# Side-chain changes in an antibody Fv against a Piloderma croceum barrel protein

The starting design was an antibody Fv, with a heavy chain (HC) and a light chain (LC), modelled against a stress-response A/B barrel domain-containing protein from Piloderma croceum. All structures and binding outcomes here were predicted, and none was measured.

Target sequence: MSQPVNHIVWFKYKDGVDEPTRQSIFDAFLKLKEACILKEAFEGLPVTNLPYIWDIRAGHQSSKEPIAADIDDVFIVIFPTEQHRDYYVQVDDAHANFVKEYMVGKVDALVADFENADAPPSQESRKCGG

Starting design: VH: QVQLQESGPGLVKPSETLSLTCSVSGASDFGGFWIWIRQPAGKGLEWIGRFILFYPPYYNPSLRSRVTMSVDTSKNQFSLKLTSVTAADTAVYYCARGEFGAKLLGAVEYWGQGTLVTVSS VL: DIQMTQSPATLSASVGDRVSITCRASQSISNILAWYQQKPGKAPKLLIYKASNLHSGVPSRFSGSGSGSEFTLTISSLQPDDFAIYYCQQTYKSPDTFGQGTKVEIK

Predicted starting complex, target first:
């Protein structure tokens, strides 16, 4: 059974990228939720021609902790399955165009993907201590 | 036109590290799949791994413990390191490029001319 | 890993012949299959992508067909330039494995 994938992206804008450009990059990233569609058969995914990203949450780095990462913006993209994440990375034309037009030469990025860790079943928790 | 050229030592001693560099010209960026493929003499093609800008490389599981790929976009260079080599690693090594996205679906459009690496004492 | 098996391993033919090479995947790969031509001492050259799409600059005598787990490369009228080794490759699921190759040689 496939699980949702959390795809976290941290942007650090390169020197010389001004605030209007940063805003256009941010807005373009958010538009991917609607623009990324299933239009090719890939890894068992159906061709629906519909959006497949569950959610994109985004914001400006606002941590004041001394160990806060030196990054400007954070994006969390939530995929239904790892196959959808693979489609996004390898196949999706809207994502590919975003990388080429908005990221290359303009941002440094870090990426982390994970599925939520399973918690013990509620029934099991009650049995053990609950 | 995208052009790829492999360079590096043609002879590597057993147990040492094979290091290759792919010089890229004619491409404006590194948006796509960047791939290393090798071919032992008289044998078929073996996919070593791929790099997609901003993502960790994916390596063939058969080689994963010994392989590292990296890119230097300021020099337009894409590199391969393979550690602890043996005679079995003797092959022609190709750097290659494919476009990501729906058009080619990862098919390899551009190939370097290949460079022979011989692992011998 | 998805295994790609080509047949035949070697194919002897004359100029003008129609030849076909098959490639089988160990599981369904939809249409995410490419064909390459390799001549001695040269890098492979992309012929077909997405099972049936002819890459730019490739002669129209080359065609591809199939989906799922069985694919065919066809050369409708073999030319002297077509004697080479042909490889299929899946890029459906990494590692992006190749078939073992089919050598097309002069009868």
């Amino acid at each position: 059974m496939s699980q949702p994938v959390n795809h976290i992206v941290w942007f650090k804008y390169k020197d010389g990228v001004d605030e209007p450009t940063r805003q256009s990059i941010f807005d373009a990233f958010l538009k991917l939720k609607e623009a990324c569609i299933l239009k090719e058969a890939f890894e068992g995914l159906p061709v629906t021609n519909l959006p497949y990203i569950w959610d994109i949450r985004a914001g400006h780095q606002s941590s004041k902790e001394p160990i806060a990462a030196d990054i400007d913006d954070v994006f969390i993209v939530i995929f239904p399955t790892e196959q959808h994440r693979d489609y996004y990375v390898q196949v999706d034309d809207a994502h590919a165009n975003f990388v080429k037009e908005y990221m290359v030469g303009k941002v440094d990025a870090l990426v982390a993907d994970f599925e939520n860790a399973d918690a013990p079943p509620s029934q099991e928790s009650r049995k053990c201590g609950g | 036109q995208v052009q790829l050229q492999e360079s590096g030592p043609g002879l590597v001693k057993p147990s040492e590290t094979l290091s290759l560099t792919c010089s890229v010209s004619g491409a404006s960026d590194f948006g796509g799949f960047w791939i290393w493929i090798r071919q032992p003499a008289g044998k078929g093609l073996e996919w070593i791994g791929r790099f997609i800008l901003f993502y960790p490389p994916y390596y063939n599981p058969s080689l994963r413990s010994r392989v590292t790929m990296s890119v230097d976009t300021s020099k337009n260079q894409f590199s391969l390191k393979l550690t602890s080599v043996t005679a079995a690693d003797t092959a022609v090594y190709y750097c290659a490029r494919g476009e990501f996205g729906a058009k080619l679906l990862g098919a390899v459009e551009y190939w370097g001319q290949g460079t022979l690496v011989t692992v011998s004492s | 890993d998805i295994q790609m098996t080509q047949s035949p391993a070697t194919l002897s033919a004359s100029v003008g012949d129609r030849v076909s090479i098959t490639c089988r995947a160990s599981q369904s790969i939809s249409n995410i299959l490419a064909w390459y031509q390799q001549k001695p001492g040269k890098a492979p050259k992309l012929l077909i992508y997405k099972a049936s799409n002819l890459h730019s600059g490739v002669p129209s005598r080359f065609s591809g067909s199939g989906s799922g787990s069985e694919f065919t490369l066809t050369i409708s009228s073999l030319q002297p330039d077509d004697f080479a080794i042909y490889y299929c490759q899946q890029t459906y699921k990494s590692p992006d494995t190749f078939g073992q190759g089919t050598k097309v040689e002069i009868k």

Numbering runs sequentially along each chain, not by an antibody scheme, and residues without HC or LC belong to the target.

HC CDR-H3 lay along the helical residues from Gln90 to Lys100. HC Phe54 and HC Tyr55, in CDR-H2, reached strand residues His7, Ala109 and Val111 and nearby helical side chains. The LC met the loop from Glu40 to Gly44. Each step was compared with the working design, the best one so far.

## 1. HC Gly101→Trp

HC Gly101 formed a backbone-to-backbone hydrogen bond with Gln90. In terms of predicted binding, tryptophan was a setback and was dropped. The variant had no reliable docked position, perhaps because a bulky ring could not fit where the two backbones met.

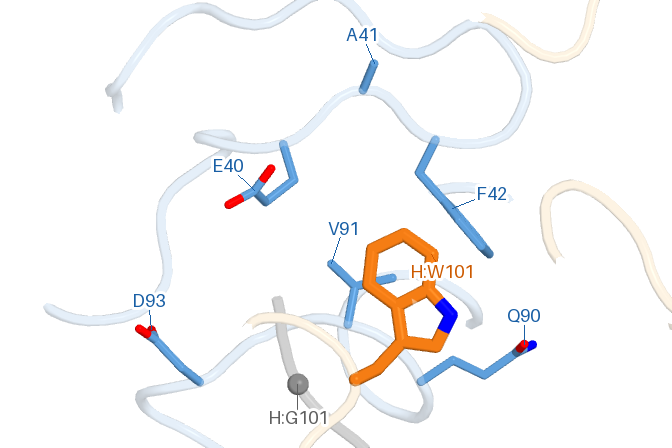
HC Gly101→Trp near Glu40, Gln90, Val91 and Asp93, with the old side chain gray, the new one orange and target residues blue. The close-ups each come from a single predicted structure, whose polar contacts are dashed; the text follows the consensus of the predictions, so the two can differ.

## 2. HC Phe54→Ser + LC Tyr92→Trp

HC Phe54 rested against Met103 and Ala109. LC Tyr92 lay on Phe42 and Glu43 and hydrogen-bonded to the backbone of Glu43 and Gly44. Predicted affinity fell, and neither change was kept. The complex could not be placed with confidence; losing either the nonpolar ring or the tyrosine's fit may have been responsible.

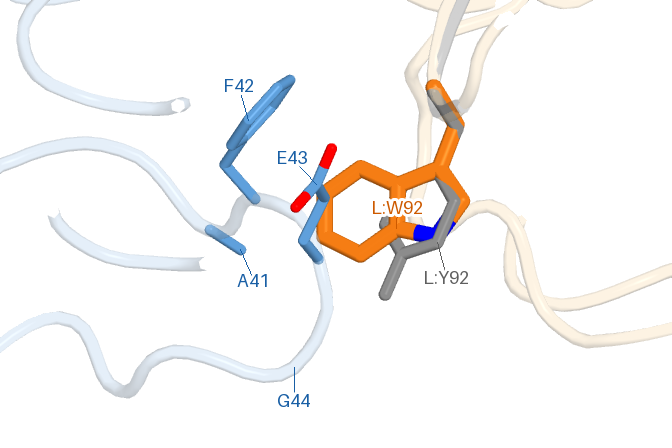
LC Tyr92→Trp, laid onto the earlier design's pose, beside Ala41, Phe42, Glu43 and Gly44.

## 3. HC Gly31→Arg + LC Tyr92→Glu

HC Gly31 only grazed Lys100, while LC Tyr92 held the Phe42–Gly44 stretch. In silico, the pair lowered affinity and was discarded. No dependable pose emerged. Each change could have brought like charges together, arginine near Lys100 and glutamate near Glu43, but their effects were not separated.

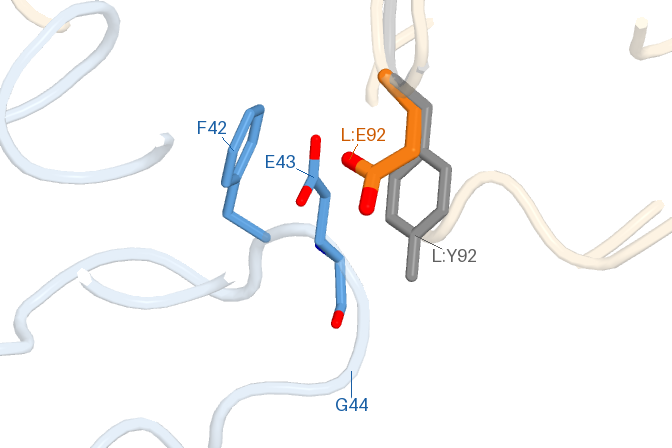
LC Tyr92→Glu, laid onto the earlier design's pose, beside Phe42, Glu43 and Gly44.

## 4. HC Phe100→Leu + HC Gly106→Arg

HC Phe100 contacted Gln90, Ala96 and Val99, and HC Gly106 had no lasting contact. For predicted binding, the pair was a large improvement and became the working design.

HC Leu100 kept only Gln90, while HC Arg106 lay against Phe42 and Gln90 and hydrogen-bonded to the latter. A salt bridge from HC Glu99 to Lys100 disappeared. Arginine's reach may have outweighed these losses, although neither change was tried alone.

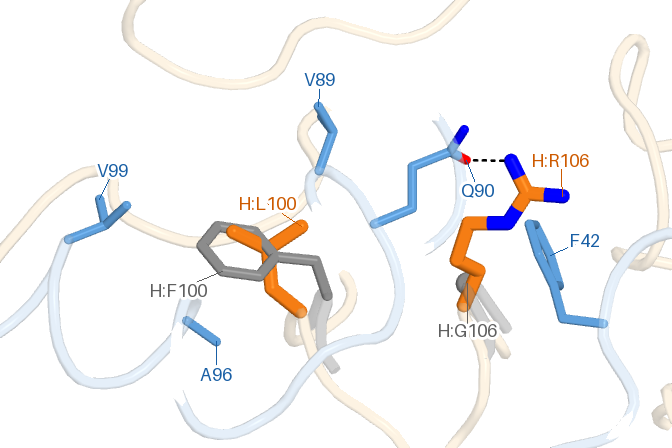
HC Phe100→Leu + HC Gly106→Arg among Phe42, Gln90, Ala96 and Val99.

## 5. HC Ile52→Ser

In the working design, HC Ile52 sat against Val89. Computed affinity fell sharply with serine, so isoleucine stayed. HC Ser52 made no steady contact, and HC Tyr55 lost its packing against His7. The branched nonpolar side chain probably both covered Val89 and supported the rest of CDR-H2.

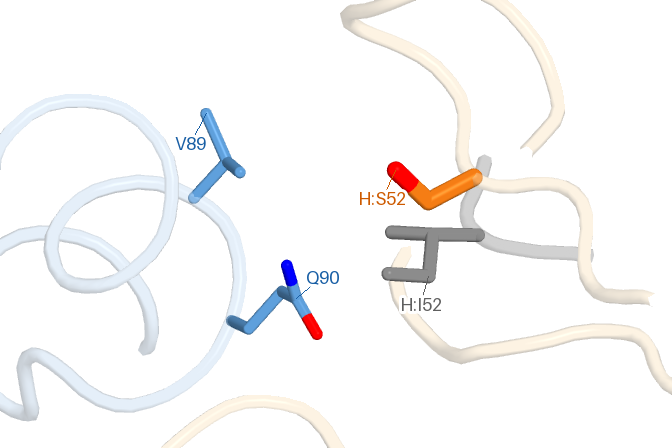
HC Ile52→Ser next to Val89 and Gln90.

## 6. HC Leu100→Asn + LC Ser30→Tyr

HC Leu100 leaned on Gln90, and LC Ser30 just brushed Ala41. The pair was expected to lower affinity and was set aside. LC Tyr30 packed against Ala41, but HC Asn100 only skimmed Val89, Gln90 and Ala96. A polar amide may have suited this partly nonpolar surface poorly, though the tyrosine could also have contributed.

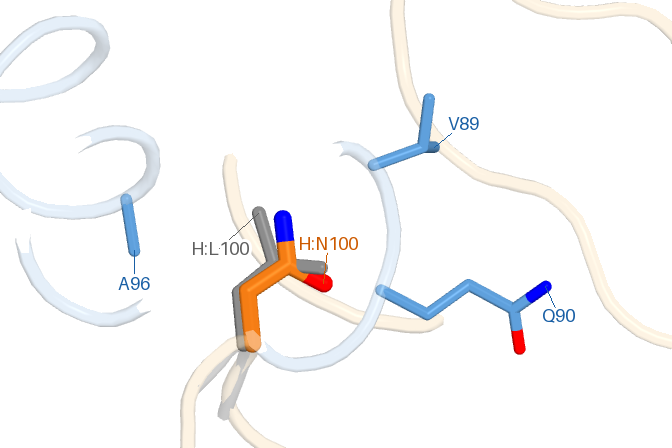
HC Leu100→Asn near Val89, Gln90 and Ala96.

## 7. HC Leu105→Gly + LC His55→Tyr

HC Leu105 touched Glu40 and Val91, whereas LC His55 had no stable contact. In modelled binding, the pair improved on the working design and was carried forward.

Neither new residue engaged the target steadily, yet LC Ile32 gained packing on Glu40, LC Tyr92 on Ala41 and LC Lys93 on Glu43. Removing leucine may have let the LC settle closer to this loop, but an indirect effect of LC Tyr55 remained possible.

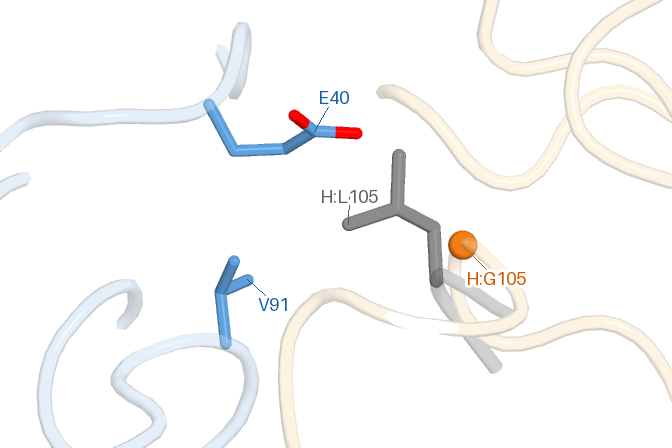
HC Leu105→Gly beside Glu40 and Val91.

## 8. HC Gly101→Ser + LC Ile32→Leu

HC Gly101 still bonded to the Gln90 backbone, and LC Ile32 rested on Glu40. Predicted affinity dropped steeply, and the pair was rejected.

HC Ser101 traded the backbone bond for a hydrogen bond to Asp93. LC Leu32 merely grazed Ala41, while LC Tyr92 lost its packing there. Together with step 1, this suggested a need for glycine, although the altered branching of LC Leu32 may have mattered too.

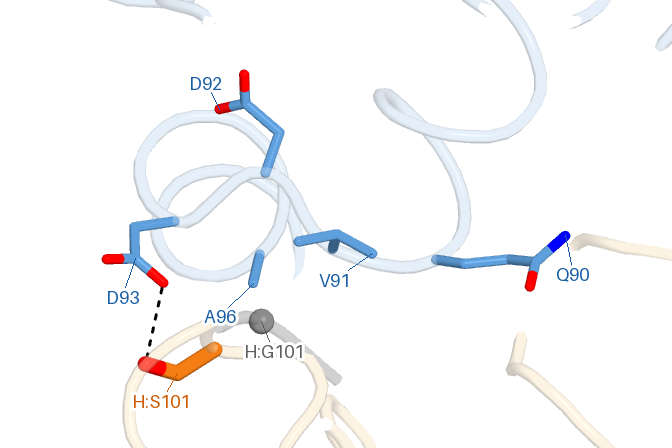
HC Gly101→Ser near Gln90, Val91, Asp93 and Ala96.

## 9. HC Phe54→Met + HC Arg106→Tyr

HC Phe54 covered Met103 and Ala109, and HC Arg106 now lay against Val91. In silico, the pair greatly lowered affinity and was not retained. Its pose was too uncertain to interpret. Methionine preserved nonpolar character, so losing arginine's charge and reach was a plausible but unproven cause.

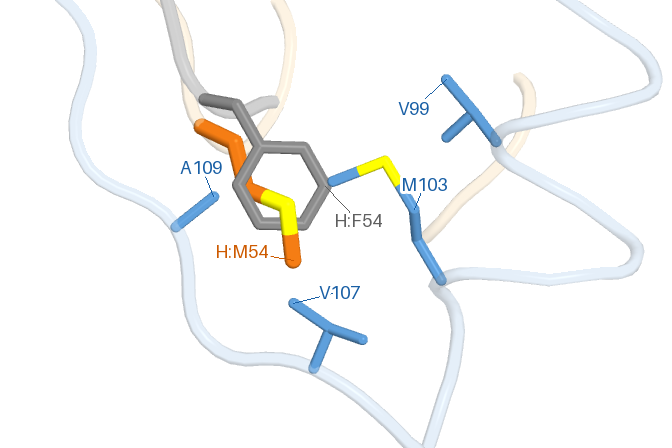
HC Phe54→Met among Val99, Met103, Val107 and Ala109.

## 10. LC Tyr92→Lys

LC Tyr92 spanned Ala41, Phe42 and Glu43, with hydrogen bonds to the backbone of Glu43 and Gly44. Lysine was a loss in predicted binding, and tyrosine stayed. LC Lys92 made only glancing contact with Phe42 and Glu43. A positive charge near the glutamate apparently could not replace the ring's packing and the hydrogen bonds.

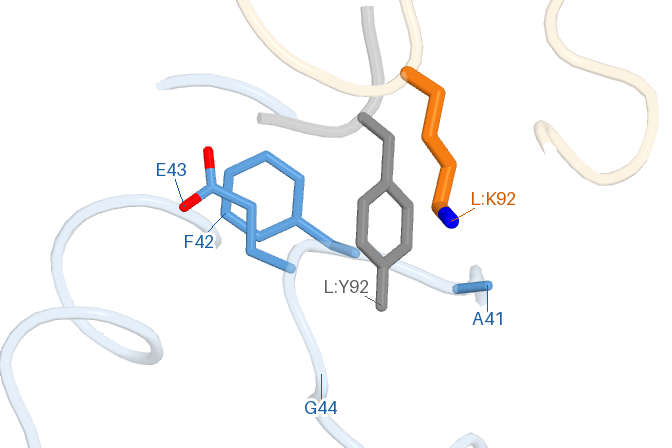
LC Tyr92→Lys along Ala41, Phe42, Glu43 and Gly44.

## 11. HC Leu100→Met

HC Leu100 was in contact with Gln90. Computed affinity stayed about level with methionine, and leucine was retained. HC Met100 rested on Ala96 instead, suggesting that similarly sized nonpolar side chains could use different parts of this helical surface equally well.

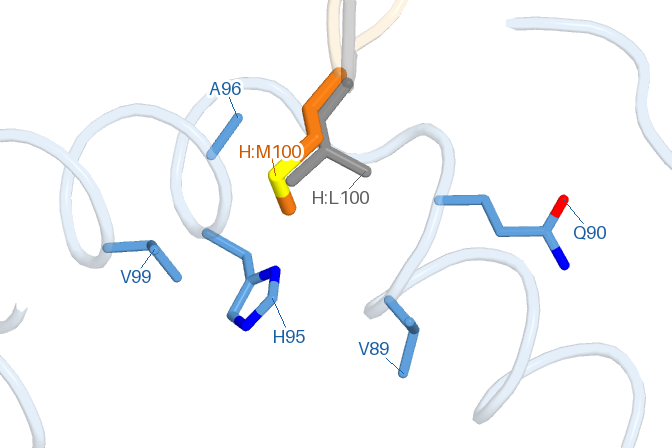
HC Leu100→Met near Val89, Gln90, Ala96 and Val99.

## 12. HC Phe54→Leu

HC Phe54 sat on Met103 and Ala109. Leucine was not expected to alter affinity appreciably and was not adopted. HC Leu54 kept Ala109 and exchanged Met103 for Val111. This patch therefore seemed to accept nonpolar packing without an aromatic ring.

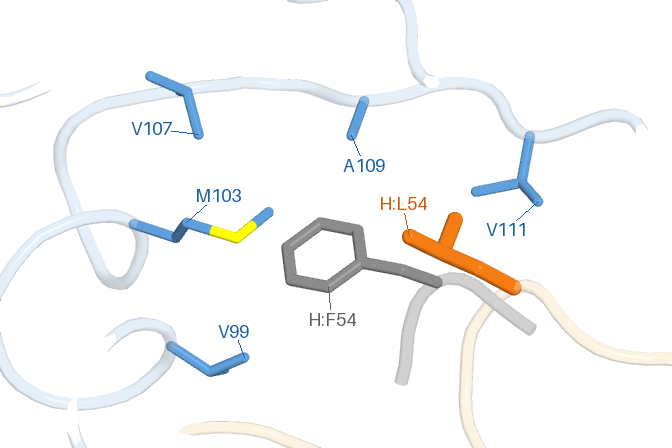
HC Phe54→Leu among Met103, Val107, Ala109 and Val111.

## 13. LC Ile32→Pro + LC Tyr92→Arg

LC Ile32 touched Glu40, and LC Tyr92 engaged Ala41 through Gly44. In predicted binding, the pair fell behind the working design and was dropped.

LC Pro32 lost steady contact, and LC Arg92 packed against Ala41 and Phe42 without the hydrogen bonds. HC Leu100 also came away from Gln90. Both changes probably loosened the hold on the target loop.

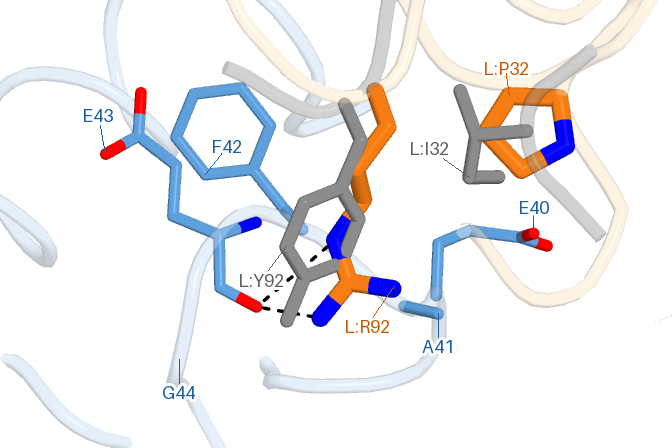
LC Ile32→Pro + LC Tyr92→Arg along Glu40, Ala41, Phe42, Glu43 and Gly44.

## 14. HC Tyr55→Glu

HC Tyr55 lay against His7 and Val89 and hydrogen-bonded to His7. Modelled affinity held roughly level, and the working design kept tyrosine. HC Glu55 retained Val89 but lost His7 and approached the like-charged Asp113. The contacts did not explain why this cost so little.

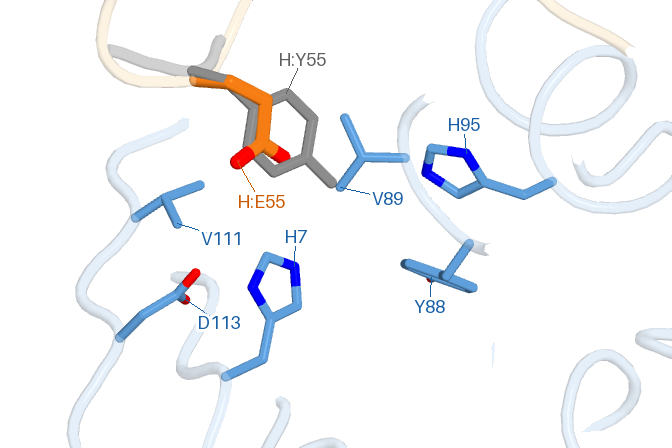
HC Tyr55→Glu near His7, Val89, Val111 and Asp113.

## 15. HC Ala102→Arg

HC Ala102 touched Glu40, and its backbone hydrogen-bonded to Asp93 and to the backbone of Val91. In silico, arginine raised affinity and was kept.

HC Arg102 preserved both bonds, packed against Lys39, Glu40, Val91 and Asp93, and formed a salt bridge with Asp93. HC Arg106 also gained a salt bridge with Glu40. These gains likely outweighed the nearby positive charge of Lys39.

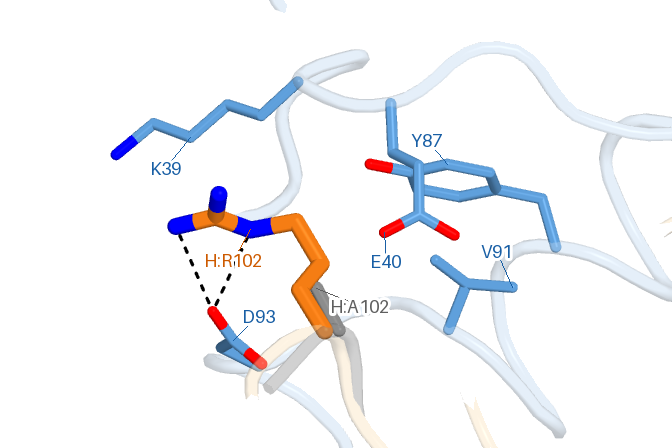
HC Ala102→Arg among Lys39, Glu40, Val91 and Asp93.

## The final design and the target's preferences

The best design overall came from step 15 and carried HC Phe100→Leu + HC Ala102→Arg + HC Leu105→Gly + HC Gly106→Arg + LC His55→Tyr. It was predicted to bind far better than the start, with a confidently modelled interface.

Final design: VH: QVQLQESGPGLVKPSETLSLTCSVSGASDFGGFWIWIRQPAGKGLEWIGRFILFYPPYYNPSLRSRVTMSVDTSKNQFSLKLTSVTAADTAVYYCARGELGRKLGRAVEYWGQGTLVTVSS VL: DIQMTQSPATLSASVGDRVSITCRASQSISNILAWYQQKPGKAPKLLIYKASNLYSGVPSRFSGSGSGSEFTLTISSLQPDDFAIYYCQQTYKSPDTFGQGTKVEIK

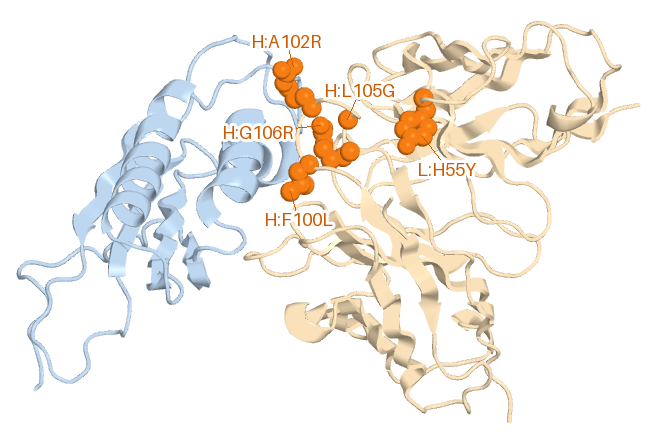
The final complex, with the target pale blue, the binder pale orange and side chains that differ from the start as orange spheres.

The predictions favored positive charge facing Asp93 and Glu40, supplied by HC Arg102, HC Arg106 and LC Lys50, with HC Gly101 and HC Arg102 bonding to the backbone of Gln90 and Val91. They also favored nonpolar side chains at HC position 52 (isoleucine, on Val89), position 54 (phenylalanine or leucine, on Ala109) and position 100 (leucine or methionine). The Glu40–Gly44 loop was best served by LC Tyr92 and LC Ile32, in a design that paired HC Gly105 with LC Tyr55.

The predictions argued against shrinking HC Ile52 to serine, adding a side chain at HC Gly101, or replacing LC Tyr92, even with a charge complementary to Glu43. Replacing HC Arg106 or LC Ile32 also looked unfavorable, although those changes were tried only in pairs.